Reshaping a minibinder for amidophosphoribosyltransferase

The target is amidophosphoribosyltransferase from Pseudomonadota.

Target sequence: MLIGRQIRAITYHDPCPITQAASRHHSLFQHEGLARQMLISLKYNHALWTVPILGDMLVEAMRVTGDDQALVMPIPMHWRRRAQQGYNPPGLLARWVARSLRVPMRARTLVRLQHKPPQQSLSREERLSNMVGCFALRGRLPRKVTVIDDVYTTGATLREAVATLNRDNIEVSAWVITQTDVSTVPST

Starting binder: MSVLEEAREFREEVKRESEGSDYVTLEIEVRNDDGSTLTVPVRKPAKRLIGALENLIAELEREQ

In silico complex, binder last:
């Protein structure tokens, strides 16, 4: 086992009540040890050599699960951080995956809005997560897509991105490198 | 065990497992919410994985 850690369970999301679109996500590792360190190095230290390593793990996991034919998209980074770093780590991973699987990629169709007006009605908990309404679609997509992200923590980012896609009747399979051990998705 | 120690141990494991082959096969075990598991094999050129681990080790050594 690569880093001595197990991939986390598949998590299913309730279908969109309007479009019936449904989604799931997979995480390769717990957010700890070597996997965590590789993501830190990629994010903060320009460790681009991590991309083929982590990307090939995504590719092989997606092939084994049969989730290897859909158009690939990254979770977009906030514009301020993109200006600071010069690249989006999920974008690099998504490009590697799409090239390896020979599927289309759309790097700029799911977008993170550059600002959100303050909402006075938001609770303290909502302001801490503050992902409601932070994504939009800029273009057409097929009915099924794969979304790539680097870390799943509370799930707020991924949940809002998936909801945005589901509202447009797009089914999502999401893949992340690491997930924290927080119980953020109560199953029923 | 520190991440530096983990990286060093994994590098040596990859070296051992790659004797007689250019590739190593890593097994990632997926655990679903219902307790079921799925084993995912990942084939990787051994030299590329060793090189990546050496880069990580060097980075971590500089931070000590």
């Amino acid at each position: 086992m690569l880093i001595g850690r197990q991939i986390r369970a598949i998590t299913y999301h309730d279908p969109c009540p309007i479009t019936q679109a449904a989604s799931r996500h997979h995480s390769l590792f717990q957010h700890e040890g070597l996997a965590r360190q590789m993501l830190i190095s990629l994010k903060y230290n320009h460790a681009l050599w991590t991309v083929p390593i982590l990307g090939d793990m995504l590719v092989e996991a997606m092939r084994v699960t049969g989730d290897d034919q859909a158009l690939v998209m990254p979770i977009p980074m906030h514009w301020r951080r993109r200006a600071q770093q010069g690249y989006n780590p999920p974008g690099l991973l998504a490009r590697w995956v799409a090239r390896s699987l020979r599927v289309p990629m759309r790097a700029r169709t799911l977008v993170r809005l550059q600002h959100k007006p303050p909402q006075q009605s938001l609770s303290r908990e909502e302001r801490l997560s503050n992902m409601v309404g932070c994504f939009a679609l800029r273009g057409r997509l097929p009915r099924k897509v794969t979304v790539i992200d680097d870390v799943y923590t509370t799930g707020a980012t991924l949940r809002e991105a998936v909801a945005t896609l589901n509202r447009d009747n797009i089914e999502v399979s999401a893949w992340v490198i690491t997930q924290t051990d927080v119980s953020t998705v109560p199953s029923t | 065990m520190s991440v530096l120690e983990e990286a060093r141990e994994f590098r040596e494991e990859v070296k051992r497992e790659s004797e007689g082959s250019d590739y190593v096969t890593l097994e990632i075990e997926v655990r679903n919410d219902d307790g079921s598991t799925l084993t995912v094999p990942v084939r990787k050129p051994a030299k590329r994985l060793i090189g990546a681990l050496e880069n990580l080790i060097a980075e971590l050594e500089r931070e000590q």

All structures and binding effects here are computed predictions, not lab measurements.

1. Is V42R+A52L likely to hurt the interaction with the target? Yes, it is predicted to hurt badly, so the starting binder remains the working design. Binder Val42, on the second strand, rests against target Met57 and Glu60, while Ala52, on the second helix, meets target Trp49 and Ile53. With both enlarged, the binder cannot be placed reliably. Crowding is plausible, but neither swap can be singled out.

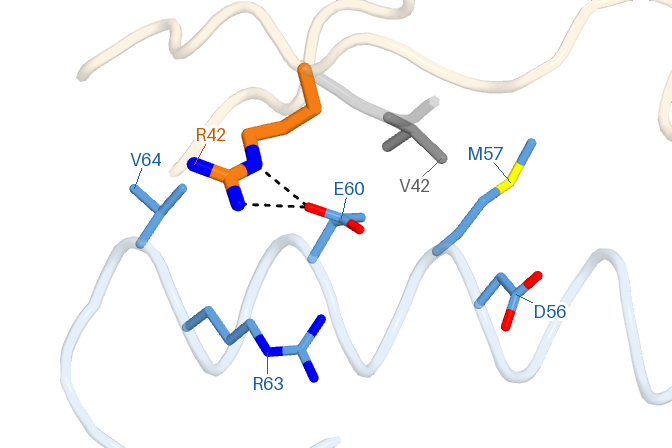
V42R near target Met57 and Glu60, with the old side chain gray, the new one orange and target residues blue. Only one of the repeated predictions is pictured each time, with dashes for its possible hydrogen bonds; a bond that most other predictions lack is treated as absent in the text.

2. Does T25I+N32I improve binding, or is it a liability? It improves predicted binding, and both swaps are kept. On the binder's first strand, Ile25 grazes target Met1 and Leu2, where Thr25 has no lasting partner. Loop position 32 trades a faint touch on target Ala9 for one on Thr65. The benefit may be indirect: binder Val30 gains target Ala61, and binder Asp33 forms a salt bridge with target Arg24.

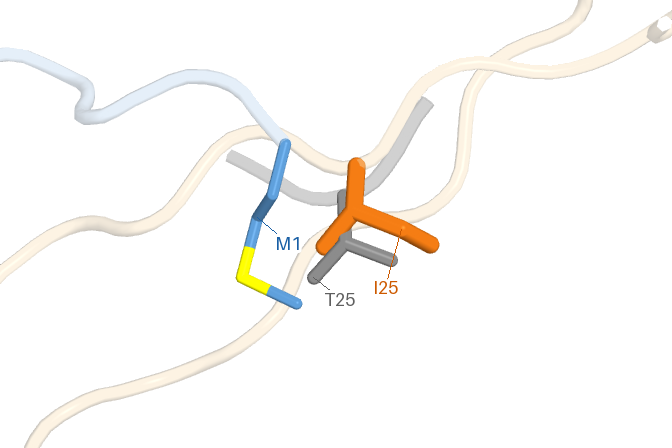
T25I beside target Met1.

3. Would A7V+E17Y+V24K bind less well than the working design? Yes, far less well in the prediction, and the swaps are dropped. Beforehand, the first helix's Ala7 brushes target Leu34 and its Glu17 lies against target Met1 and Leu2, while binder Val24 has no stable contact. The variant finds no dependable placement, which leaves the cause open.

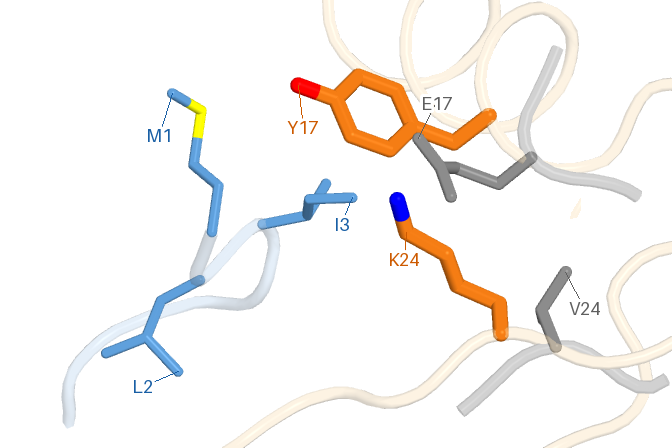
E17Y+V24K with target Met1, Leu2 and Ile3.

4. Does L56R bring about stronger binding? No, predicted binding weakens sharply, so leucine stays. Binder Leu56, on the second helix, sits against target Gln37 and Trp49, and with arginine no convincing complex emerges. A long, charged side chain probably suits the tryptophan's surface less than a compact, greasy one.

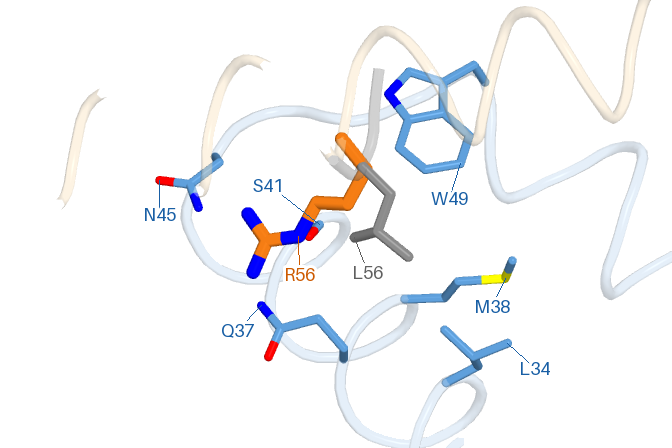
L56R laid onto the earlier design's pose, near target Gln37, Met38 and Trp49.

5. Does V30P hurt binding? No, it is predicted to help, and proline joins the working design. This loop position moves from target Ala61 to Leu28 as the binder shifts. Binder Arg31 gains a backbone-to-backbone hydrogen bond with target Ser27, and binder Asp33 exchanges its salt bridge for a bond to the backbone of target His25. Binder Leu38 loses target Val64. Proline restricts the backbone, which may hold the loop in shape for pairing with the target's strand.

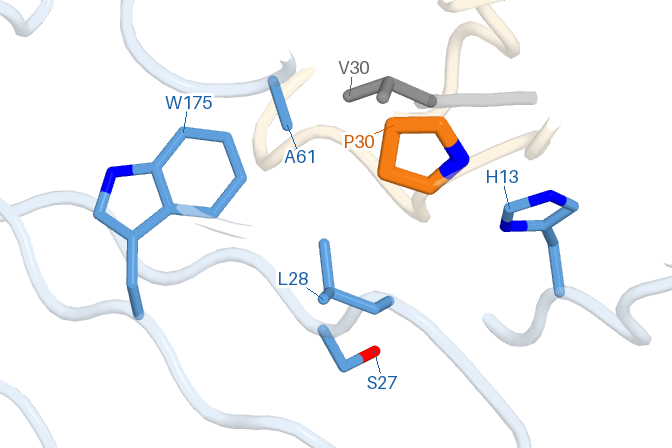
V30P, with the old binder laid onto the new pose, near target Ser27, Leu28 and Ala61.

6. Is E19Q+I32D likely to harm the interaction? Yes, the predicted harm is large, and neither swap is kept. Binder position 19 has no steady partner either way. Binder Ile32 leans on target His26, whereas Asp32 meets target Ile10, and binder Val42 loses target Asp56. Putting a charge at a nonpolar contact is the likelier culprit, though this round does not isolate it.

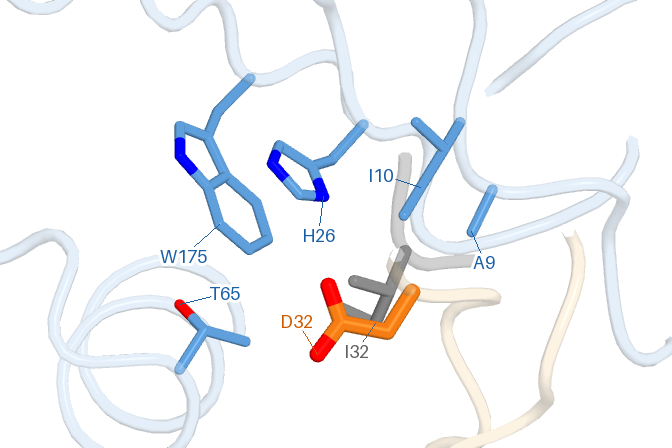
I32D among target Ile10, His26 and Thr65.

7. Is L56K an improvement or a liability? It is a serious predicted liability, so Leu56 stays again. Lysine still touches target Trp49 and adds a hydrogen bond to Ser41, but gives up Gln37. The binder shifts, its Asn55 leaving target Trp49 and its Leu60 leaving target Gln37. Together with round 4, this suggests that a positive charge here unseats the second helix.

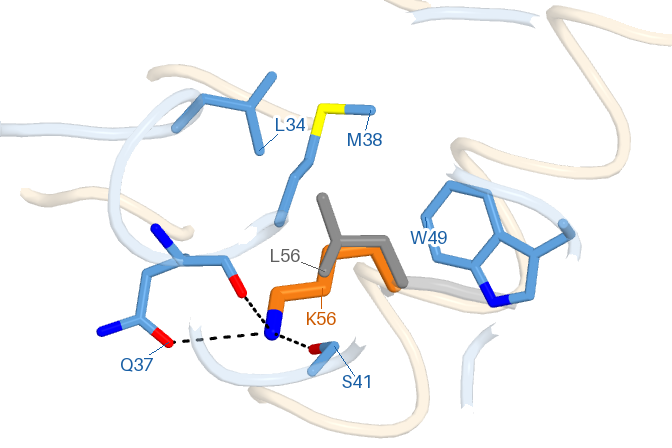
L56K with target Gln37, Ser41 and Trp49.

8. Would E17A+D33S+K44F bind less well than the working design? No, it is expected to bind better, and all three carry forward. On the second strand, Lys44 bonds to the backbone of target Pro52 and forms a salt bridge with Asp56. Phe44 gives those up to lie across target Ile53, Asp56 and Met57, a largely nonpolar patch that plausibly suits a ring. Binder Arg48 and Leu49 also close onto target Ile53. Ser33 stays by target Arg24 and His25, with a backbone hydrogen bond now to His26, and Ala17 settles against target Arg5, which Glu17 only grazes. The credit cannot be divided among the swaps.

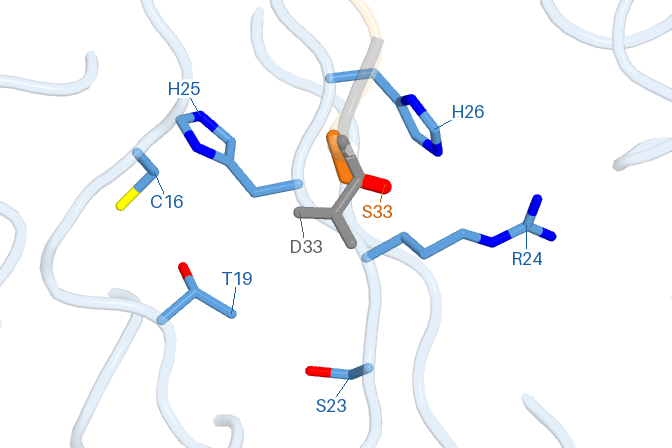
D33S beside target Arg24, His25 and His26.

9. Does E6Q+D22E+E27N strengthen binding? No, predicted binding roughly matches the working design, which stands. Binder position 6 keeps target Leu34, and position 22 stays unengaged. On the first strand, Glu27's hydrogen bond to target Gln6 gives way to backbone bonds from Asn27 to target Met1 and Ile3. The binder shifts and its Glu13 and Glu29 lose target Ile7 and Thr11, so gains and losses may cancel.

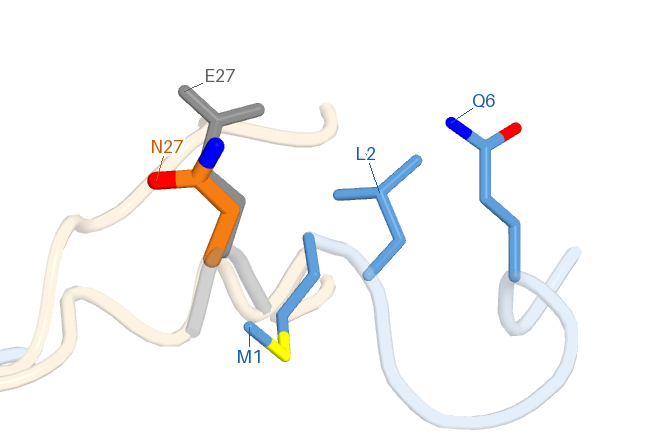
E27N with target Met1, Leu2 and Gln6.

10. Does E6Q+E27N hurt binding? No, modelled binding is essentially unchanged, and the pair is set aside. Binder Asn27 again trades target Gln6 for a backbone bond to Met1, with the same losses at target Ile7 and Thr11. Leaving out D22E seems to matter little.

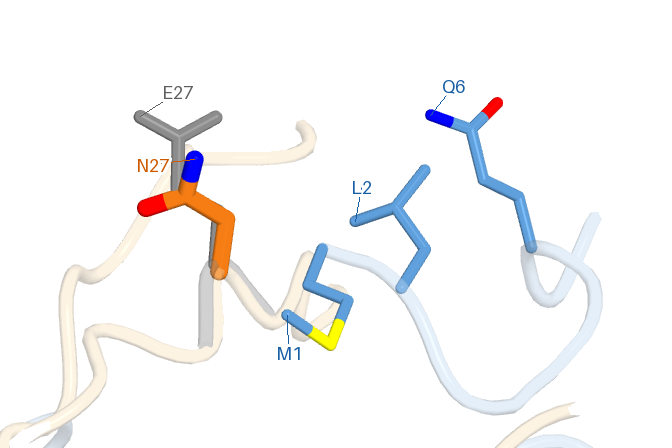
E27N near target Met1, Leu2 and Gln6.

11. Is S33V+E63Y likely to hurt the interaction? Yes, severely according to the prediction, so both are discarded. Binder position 63, late in the second helix, only skims target Asn45 either way. Val33, however, loses serine's hold on target Arg24, His25 and His26, and the binder shifts. A branched, nonpolar residue may fit this polar stretch poorly, though the tyrosine could contribute.

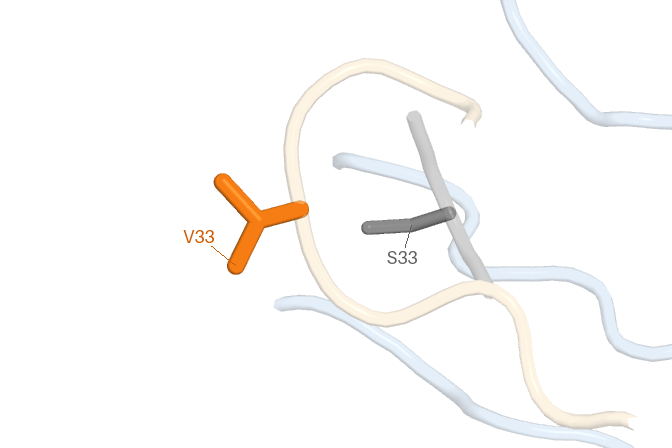
S33V, with the old binder laid onto the new pose and no target residue close enough to draw.

12. Does E6Q alone improve binding, or is it a liability? Neither: it is predicted to be neutral, and Glu6 stays. Both side chains reach from the first helix to target Leu34, suggesting that this contact depends on their similar shape more than on charge.

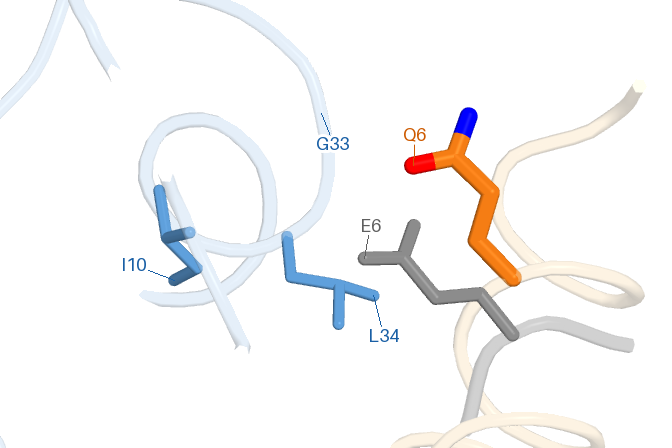
E6Q with target Ile10, Gly33 and Leu34.

13. Would R31Q+I32L+S33N bind less well? No, about as well in the prediction, and the working design is unchanged. Binder Gln31 moves from target His13 and Asp14 to Ala9 but keeps the backbone bond to Ser27. Leu32 retains target His26, and Asn33 hydrogen-bonds with target His25 and His26. Preserving the strand pairing may be why a shift is tolerated.

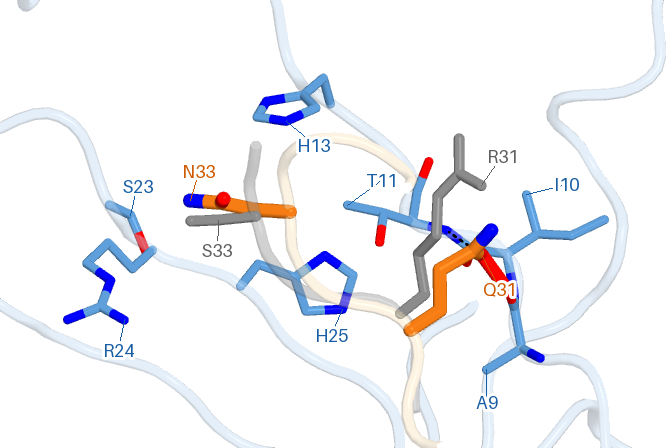
R31Q+S33N with target Ala9, His13, Arg24 and His25.

14. Does V24P+L26M+G35P bring stronger binding? No, computed binding falls steeply, and none is kept. Binder Leu26 touches target Ile7, whereas Met26 has no lasting contact and the binder sits differently altogether. Binder positions 24 and 35 lack steady partners before and after, but prolines could distort the fold, especially at 24, within a strand.

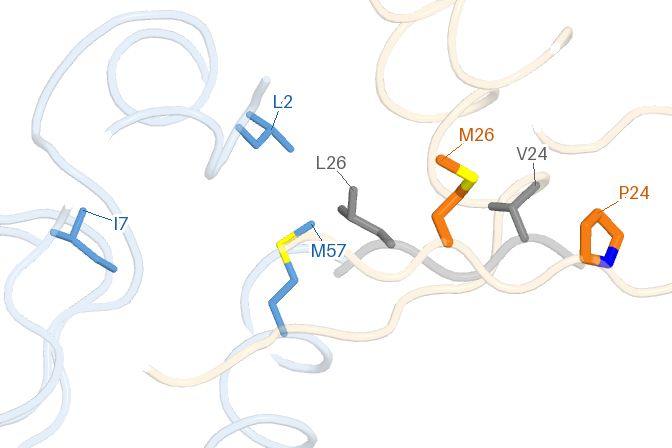
V24P+L26M with target Leu2, Ile7 and Met57.

15. Does I25L+E27F+P30H hurt binding? Yes, it is predicted to hurt greatly, and the set is dropped. Binder position 25 remains marginal, Phe27 leaves target Gln6 for Ile3 and Ile7, and His30 meets target Ala9 instead of Leu28. New backbone bonds form to target Ile7, but binder Arg31 loses its bond to target Ser27, perhaps because the loop lacks its proline.

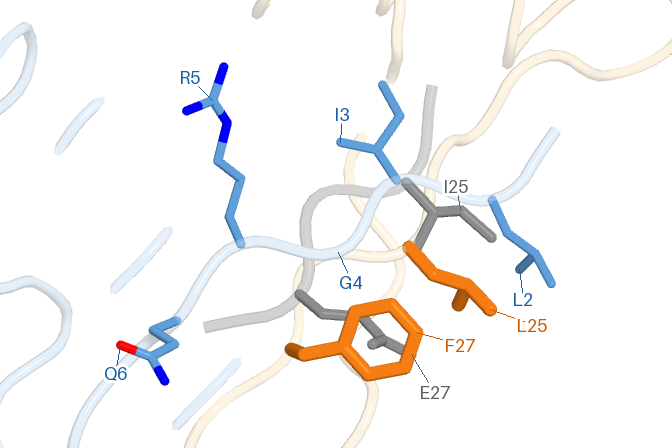
I25L+E27F with target Leu2, Ile3 and Gln6.

16. Is P30F likely to weaken the interaction? Yes, a large loss is predicted, so Pro30 stays. Phenylalanine leaves target Leu28 for Ala61 and Trp175, and the shifted binder sheds contacts with target Gln6, Ile7 and Thr11. A larger nonpolar surface apparently cannot replace proline's compact rigidity.

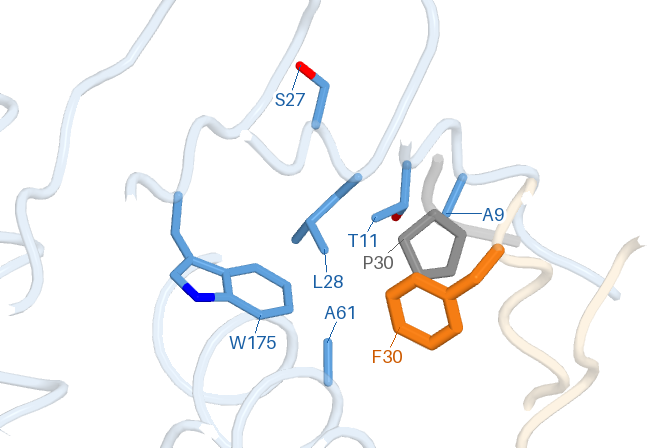
P30F among target Leu28, Ala61 and Trp175.

The best design comes from round 8. It carries E17A+T25I+V30P+N32I+D33S+K44F and is predicted to bind far better than the start, with a confidently modelled interface.

Final binder: MSVLEEAREFREEVKRASEGSDYVILEIEPRISDGSTLTVPVRFPAKRLIGALENLIAELEREQ

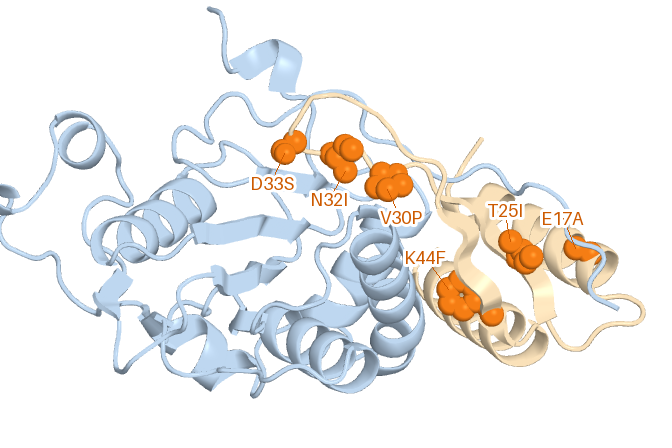
The final complex, with the target pale blue, the binder pale orange and side chains that differ from the start as orange spheres.

Against the target's helices, the predictions favor mostly nonpolar side chains. Binder Val40, Val42 and Phe44 follow the target from Ile53 to Val64, while binder Ala52 and Leu56 cover target Trp49. Beside them, binder Glu59 hydrogen-bonds to target Ser41 and Asn45. Binder Phe10, Leu26 and Ile28 add nonpolar contacts among target Ile7, Phe29, Leu34 and Met57.

Along target Arg24 to Leu28, they favor a binder loop with proline at 30, a backbone hydrogen bond at 31, isoleucine or leucine at 32, and a small polar residue such as serine or asparagine at 33. Binder positions 6 and 27 tolerate neutral amides.

The predictions argue most directly against a positive charge at binder position 56 and phenylalanine at 30. Less certainly, because the swaps come in groups, they disfavor aspartate at 32, valine at 33, extra bulk at 42 and 52, and proline in the first strand.